A nanobody against a BrnT family toxin

Our target is a bacterial toxin of the BrnT family. The site we are looking at spans several strands, a neighbouring loop and a helical stretch near the end of the chain.

The target sequence is: MSKARFEWDENKDVENREKHGVAFSLAQYAFADPHRVIAEDLAHSEGEQRYFCFGKVEGGILTVRFTYRSGVIRIFGAGYWRKGKAIYEHNN

The starting nanobody is: QLQLVESGGGLVQAGGSMRLSCAASGYIINYSMGWHRQAPGKQRELVARIGLFETGYDDSVKGRFTISRDNTKNTVYLQMNSLKVEDTAVYYCAAKRLILINKNRGDPEYWGQGTQVTVSS

Modelled complex:
């Protein structure tokens, strides 16, 4: 059984904890939700395609912003946002 | 099958404003929505798009055009300000499903019939 691999920038993780109260180490568990919703970020992508994962974590629906780098999930943002919760609930 | 119907086009003087609307036949919450335009003899080009959280604009319209969406009314808008003669085109609304977990290969883009915008000098 292979496990997903995660990475992130430590400075971005600190910023996200300060701004949104969510550590990226917590955010990775959104990907463990079997009902998770994955969406493309289509407004703008220079170089790497960006995505959202909407998944249930600790009783809330977490929105996680990520990219793929060499088969690894790179997290660059996360928060408990109402729009992400709405998308998750609409698709479940 | 999502059906899209544009409205709000017409004739406007350069420097003027116009608002286009795109009514969808179903829920748009899972879709990227966009406006494209095609001037006579030219290729269809992206003008603006709005995803689940984010927007993007062609450089030629940045600061003049604003895309917005109302998911409760299943409607997308394009507010066009400071219009120029070169903005003259047929404007098309487009939709593409963004949700990937159950996405079928080759999901089509859905297109409206277009609405004419003519900017006179």
């Amino acid at each position: 059984m292979s496990k997903a691999r995660f990475e992130w920038d430590e400075n971005k993780d600190v910023e996200n904890r300060e701004k949104h109260g969510v550590a990226f180490s917590l955010a990775q568990y959104a990907f463990a939700d079997p009902h998770r919703v994955i969406a493309e970020d289509l407004a703008h992508s220079e170089g790497e395609q960006r995505y959202f994962c909407f998944g249930k974590v600790e009783g809330g629906i977490l929105t996680v912003r990520f990219t793929y780098r060499s088969g690894v999930i790179r997290i660059f943002g996360a928060g408990y946002w109402r729009k992400g919760k709405a998308i998750y609930e609409h698709n479940n | 099958q999502l059906q899209l119907v544009e409205s709000g086009g017409g004739l406007v003087q350069a420097g003027g404003s116009m608002r286009l609307s795109c009514a969808a036949s179903g829920y748009i919450i899972n879709y990227s929505m966009g406006w494209h335009r095609q001037a006579p003899g030219k290729q269809r080009e992206l003008v603006a798009r709005i995803g689940l959280f984010e927007t993007g604009y062609d450089d030629s319209v940045k600061g003049r055009f604003t895309i917005s969406r109302d998911n409760t009314k299943n409607t997308v808008y394009l507010q066009m300000n400071s219009l120029k003669v070169e903005d003259t085109a047929v404007y098309y609304c487009a939709a593409k499903r963004l949700i990937l977990i159950n996405k079928n290969r080759g999901d089509p883009e859905y297109w409206g019939q277009g609405t004419q915008v003519t900017v006179s000098s």

All the structures and binding effects here are computed predictions, and none comes from an experiment. Each design is built on the best one so far, which we call the template, and is compared with it.

At the outset, the binder's CDR1 loop lies against target Ile87, His90 and Asn91 in the helix. CDR2 sets Leu52 and Phe53 against a patch containing target Phe52 and Phe54, and CDR3 runs along the strand around target Ile38.

We begin with binder Asn30 to His and Thr55 to Leu. These yield a binder predicted to grip the target less firmly than the template. Asn30 had a hydrogen bond to target Asn91, while Thr55 had no lasting contact. Losing that bond may matter, but the variant cannot be placed reliably on the target, so we cannot tell. The template stays.

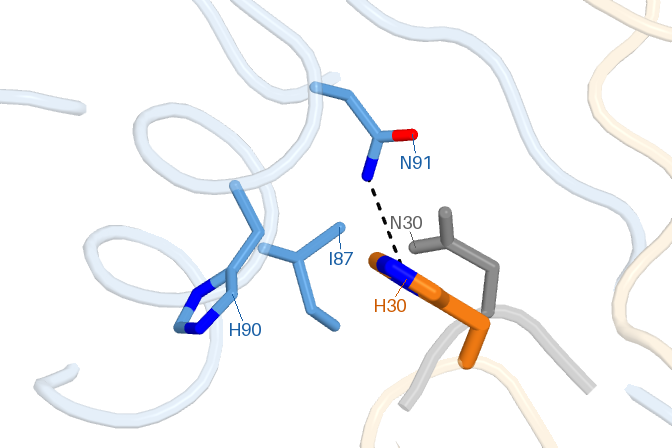
Binder Asn30 to His beside target Ile87, His90 and Asn91, with the old side chain gray, the new one orange and target residues blue. The close-ups each come from a single predicted structure, whose polar contacts are dashed; the text goes by what most predictions agree on, which may be fewer bonds.

Against the template, binder Ile101 to Tyr likely ties on predicted binding. Where isoleucine had no stable partner, tyrosine rests on target Arg36 and Ile38 and pairs its backbone with that of Ile38. Binder Asn102 also gains a hydrogen bond to the backbone of target Asn91. The added contacts bring no evident benefit, and the change is not kept.

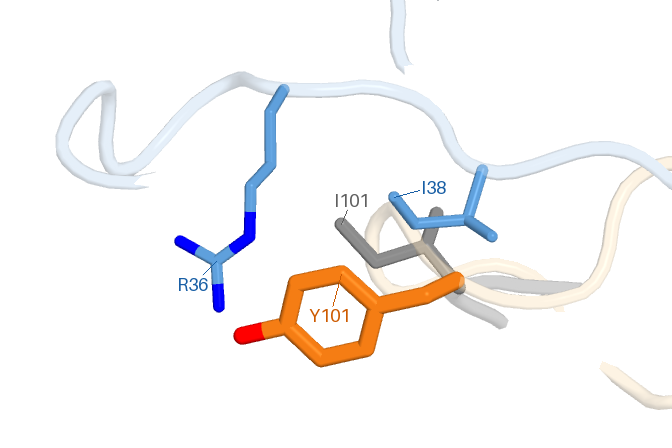
Binder Ile101 to Tyr, with target Arg36 and Ile38.

What happens with binder Arg49 to Lys and Ile99 to Val is that predicted binding goes up sharply. Position 49 leans on target Leu42 before and after, while position 99 shifts from target Val37 to Ala39. The shorter valine may sit more comfortably against the strand, though we cannot divide the credit between the changes. Both enter the template.

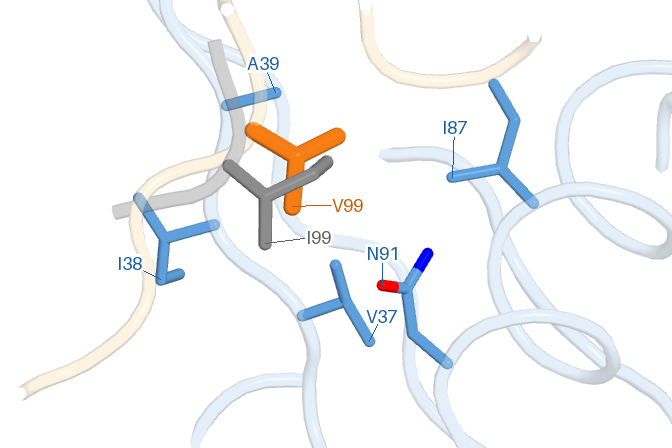
Binder Ile99 to Val, with target Val37, Ile38, Ala39, Ile87 and Asn91.

Gly56 to Glu, in CDR2, leaves the nanobody a stronger binder in the prediction. Glycine made no consistent contact, and glutamate only brushes target Leu42 and His44. Such light contacts hardly explain the gain, but Glu56 is carried forward.

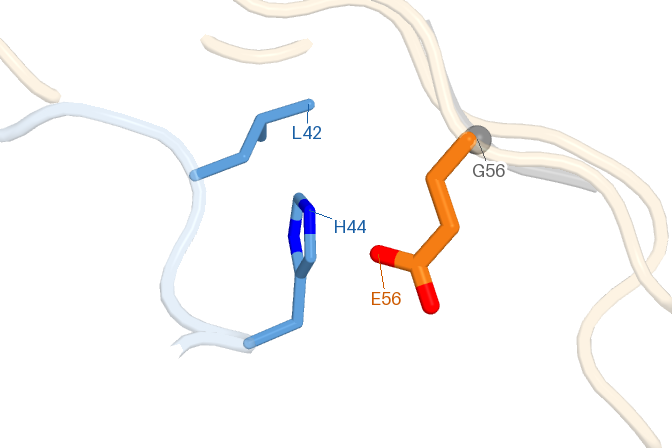
Binder Gly56 to Glu, with target Leu42 and His44.

The bottom line on binder Phe53 to His with Thr55 to Arg is much poorer predicted binding. Phe53 was nestled among target Phe52, Phe54, Thr63 and Lys83, whereas histidine just grazes target Phe52 and Arg65. Position 55 loses its faint touch on target Leu42. A smaller, more polar ring probably suits this greasy patch less well, and we keep neither change.

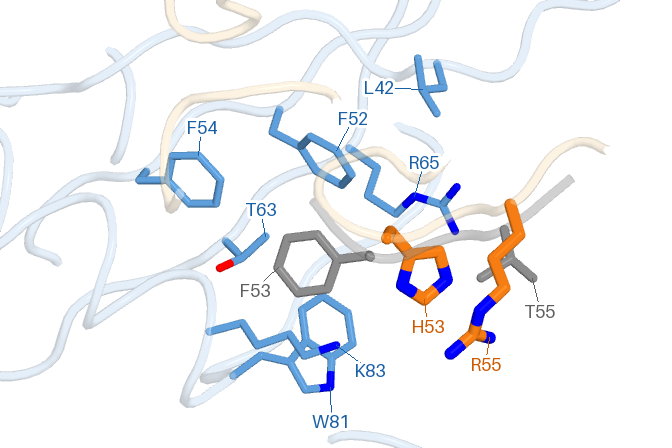
Binder Phe53 to His and Thr55 to Arg, with target residues including Leu42, Phe52, Phe54 and Arg65.

Given Ile29 to Asn in the binder's CDR1, modelled binding drops steeply. Isoleucine covered Ala86, Ile87 and His90 on the target helix. Asparagine holds none of them, and the nanobody sits differently, which suggests that this nonpolar contact helps set its orientation. Ile29 stays.

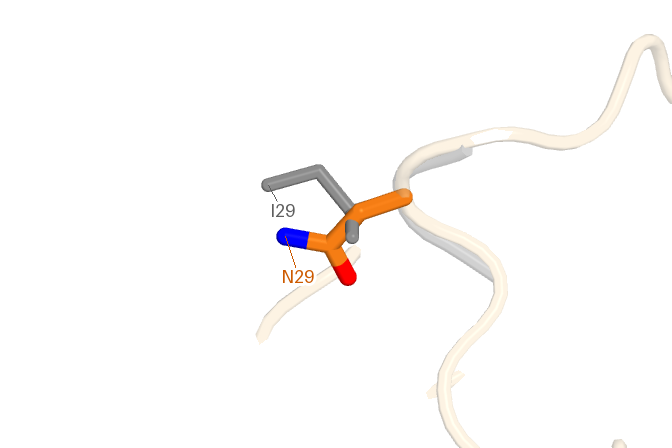
Binder Ile29 to Asn, with the old binder laid onto the new pose.

Leu98 to Lys and Val99 to Tyr, both in CDR3, yield a binder expected to grip far less firmly. Leu98 lay against target Glu40, their backbones hydrogen bonded, and Val99 rested on target Ala39. No dependable arrangement emerges for the variant. Either the charge or the bulky ring could disturb the strand pairing, and both are set aside.

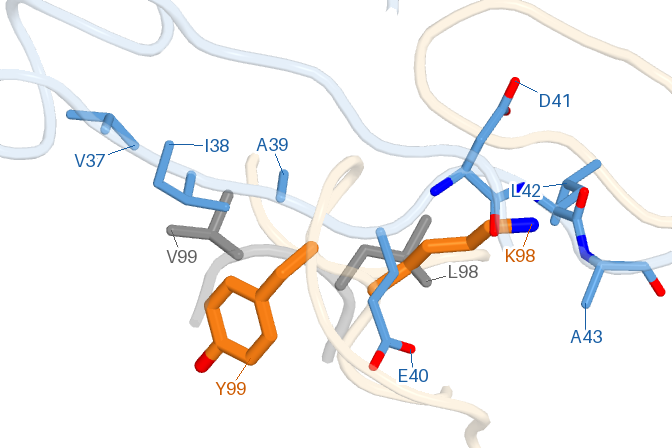
Binder Leu98 to Lys and Val99 to Tyr, laid onto the template's pose, along target Val37 through Ala43.

Against the template, binder Leu98 to Lys with Arg105 to Tyr likely loses heavily on predicted binding. Arg105 had no regular target partner, while Leu98 had its hold on target Glu40. Again the variant's placement is uncertain. Suspicion falls on the lysine shared with the previous design, although neither tests it alone. The template stands.

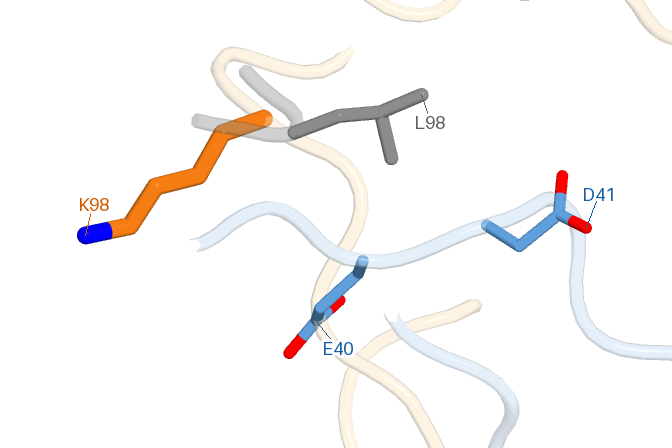
Binder Leu98 to Lys, laid onto the template's pose, with target Glu40 and Asp41.

With binder Ile29 to Leu, what happens is that computed binding goes down a long way. Close packing on target Ala86, Ile87 and His90 gives way to glancing contact with Lys83, Ala86 and Ile87. Other contacts shift too: binder Leu52 gains a backbone hydrogen bond to target Lys83, but binder Arg69 brings a like charge near that lysine, and binder Phe53 comes off target Phe54. Leucine is about as greasy as isoleucine, so shape seems to matter here. We retain Ile29.

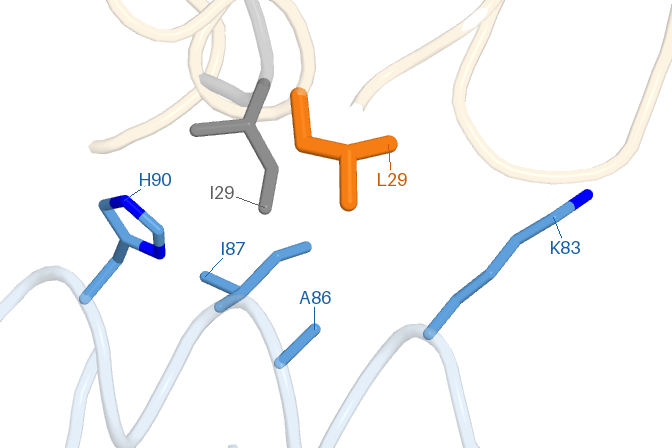
Binder Ile29 to Leu, with target Lys83, Ala86, Ile87 and His90.

Changing its Gly51 to Trp and Leu100 to Trp leaves the nanobody a far weaker binder, as modelled. Gly51 skimmed target Leu42. Leu100 paired backbones with target Ile38 and lay against Ile38 and Glu40. Two large rings may be more than the interface can accommodate, but there is no trustworthy pose to check this against. Neither is kept.

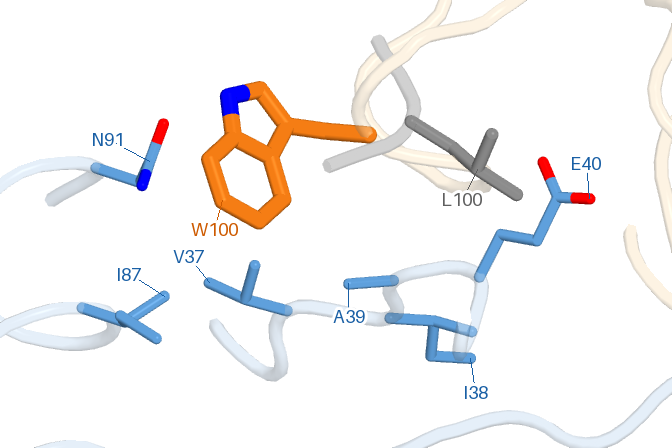
Binder Leu100 to Trp, with target Val37 through Glu40, Ile87 and Asn91.

For binder Asn30 to Met with Phe53 to Glu, the bottom line is much poorer computed binding. Methionine lacks the amide that bonded to target Asn91, and glutamate puts a charge where a ring met target Phe52 and Phe54. Either could be costly, though the new contacts are too uncertain to read. The template is unchanged.

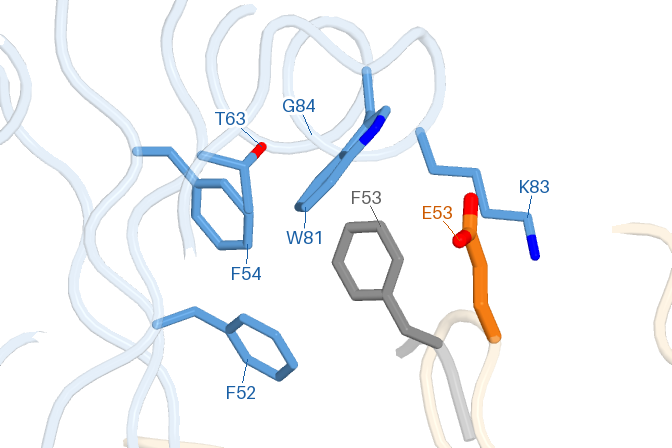
Binder Phe53 to Glu, laid onto the template's pose, with target residues including Phe52, Phe54, Thr63 and Lys83.

Given binder Ser32 to Ala and Glu56 to Ile, predicted binding rises. Position 32 remains in faint contact with target Leu42. Ile56 now packs against that leucine, which glutamate only brushed, while binder Lys49 eases away from it. A nonpolar partner for Leu42 is a plausible reason for the gain, although Ala32 may contribute. Both changes join the template.

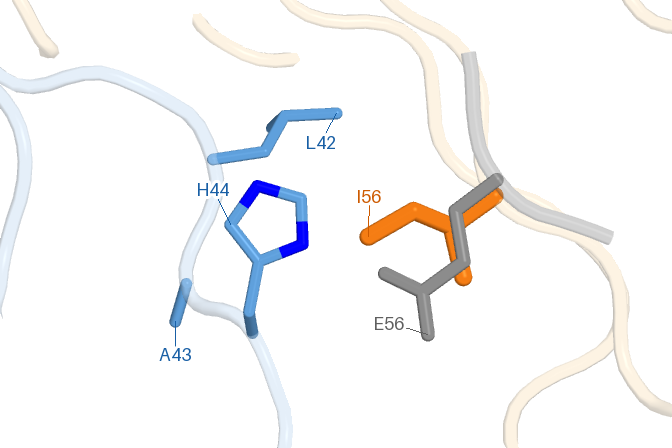
Binder Glu56 to Ile, with target Leu42, Ala43 and His44.

Binder Phe53 to Gly and Leu100 to Ile yield a design predicted to grip much less firmly than this new template. Ile100 preserves leucine's contacts with target Ile38 and Glu40 and adds Tyr51. Gly53, however, gives up all the ring's packing and merely grazes target Trp81. The missing ring is the likelier cause, and we take neither change.

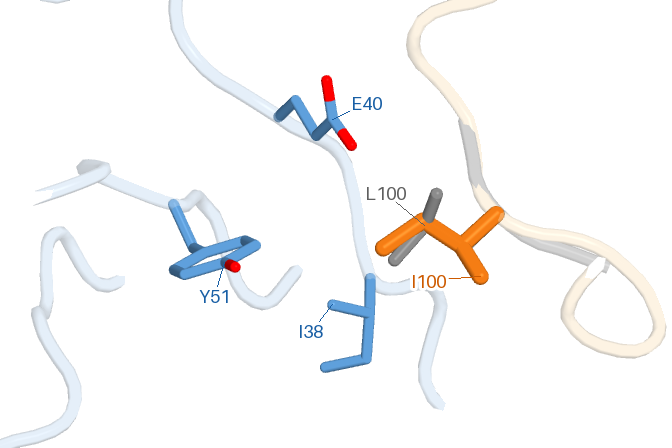
Binder Leu100 to Ile, with target Ile38, Glu40 and Tyr51.

Against the template, binder Ile29 to Thr with Val99 to Tyr is expected to lose on binding by a wide margin. Ile29 sat on the target helix, and Val99 by now touched both target Val37 and Ala39. The variant finds no convincing position. Threonine may be too small and polar, or tyrosine too large, and both are dropped.

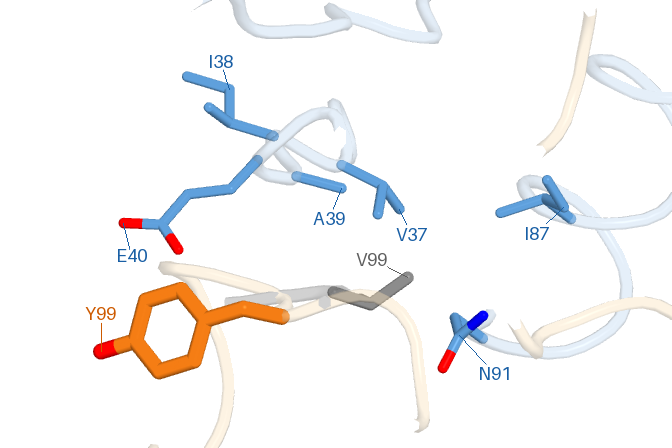
Binder Val99 to Tyr, with target Val37 through Glu40, Ile87 and Asn91.

What happens with binder Lys49 to Arg and Phe53 to Gly is that modelled binding falls sharply. Arginine restores packing on target Leu42, and binder Leu100 picks up target Tyr51. But glycine again trades target Phe52, Phe54, Thr63 and Lys83 for a light touch on Trp81. Gains elsewhere apparently cannot replace the ring, so the template holds.

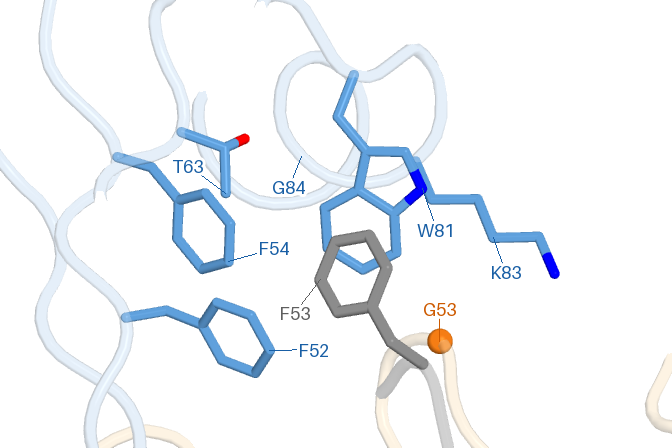
Binder Phe53 to Gly, with target Phe52, Phe54, Thr63, Trp81, Lys83 and Gly84.

Taking its Ile29 to Ser and Glu54 to Lys leaves the nanobody a much weaker binder by prediction. Serine keeps only a slight contact with target His90. Lys54 turns a like-charge approach to target Asp41 into a salt bridge, and both packs against target Leu42 and bonds to its backbone. Yet it loses glutamate's hydrogen bond to target His44 and salt bridge to target Arg65. With the helix contact also largely gone, we cannot judge the charge swap separately. Neither change stays.

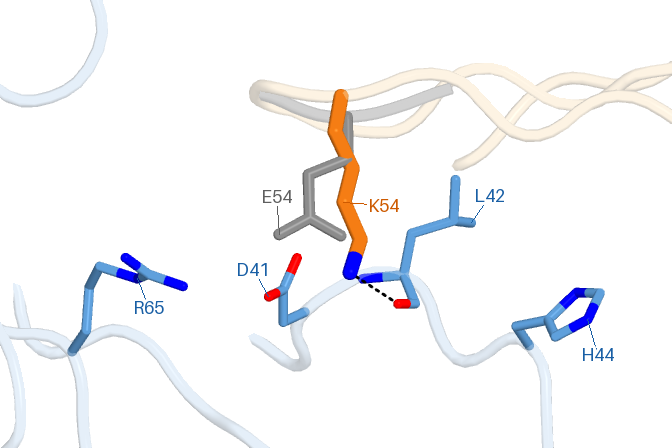
Binder Glu54 to Lys, with target Asp41, Leu42, His44 and Arg65.

The bottom line on binder Leu98 to Asp is far poorer predicted binding. Leucine both packed against target Glu40 and paired with its backbone, while the variant has no reliable placement. Repulsion from Glu40 may contribute, but the lysine designs also fared badly, so lost nonpolar packing is the reading that fits them all. Leu98 remains.

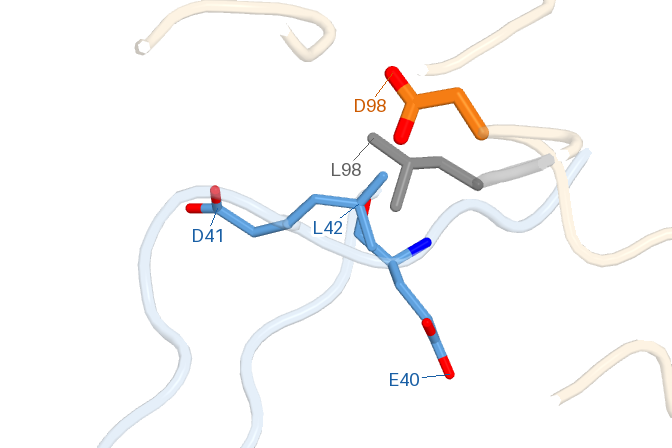
Binder Leu98 to Asp, with target Glu40, Asp41 and Leu42.

The best design overall therefore carries Ser32 to Ala, Arg49 to Lys, Gly56 to Ile and Ile99 to Val. It is predicted to bind far better than the start, and its interface is modelled with confidence.

Its sequence is: QLQLVESGGGLVQAGGSMRLSCAASGYIINYAMGWHRQAPGKQRELVAKIGLFETIYDDSVKGRFTISRDNTKNTVYLQMNSLKVEDTAVYYCAAKRLVLINKNRGDPEYWGQGTQVTVSS

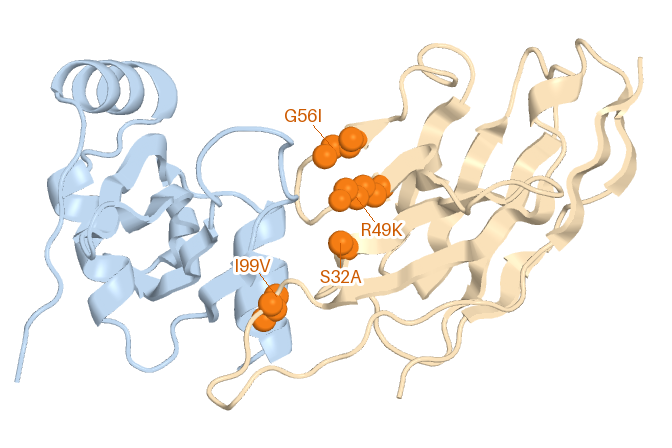
The whole final complex, with the target pale blue, the binder pale orange and the side chains that differ from the start as orange spheres.

So what does this target want? At its helix, the predictions favor isoleucine at binder position 29, flanked by Tyr27 on target His90 and Asn30 bonded to target Asn91. At its aromatic patch, they favor binder Leu52 and Phe53, with Glu54 reaching target His44 and Arg65. Beside target Leu42, the preferred design has nonpolar Ile56, together with Ala32 and Lys49. Along the strand from target Val37 to Glu40, it has binder Leu98, Val99 and Leu100, combining backbone pairing with modest aliphatic side chains.

The predictions argue most directly against a polar or differently branched residue at binder position 29 and against charge at 98. From paired changes, they also discourage replacing Phe53 or Asn30, or putting large rings at 51, 99 and 100. Above all, they favor keeping the closely fitted nonpolar contacts, whose loss is not offset here by new contacts elsewhere.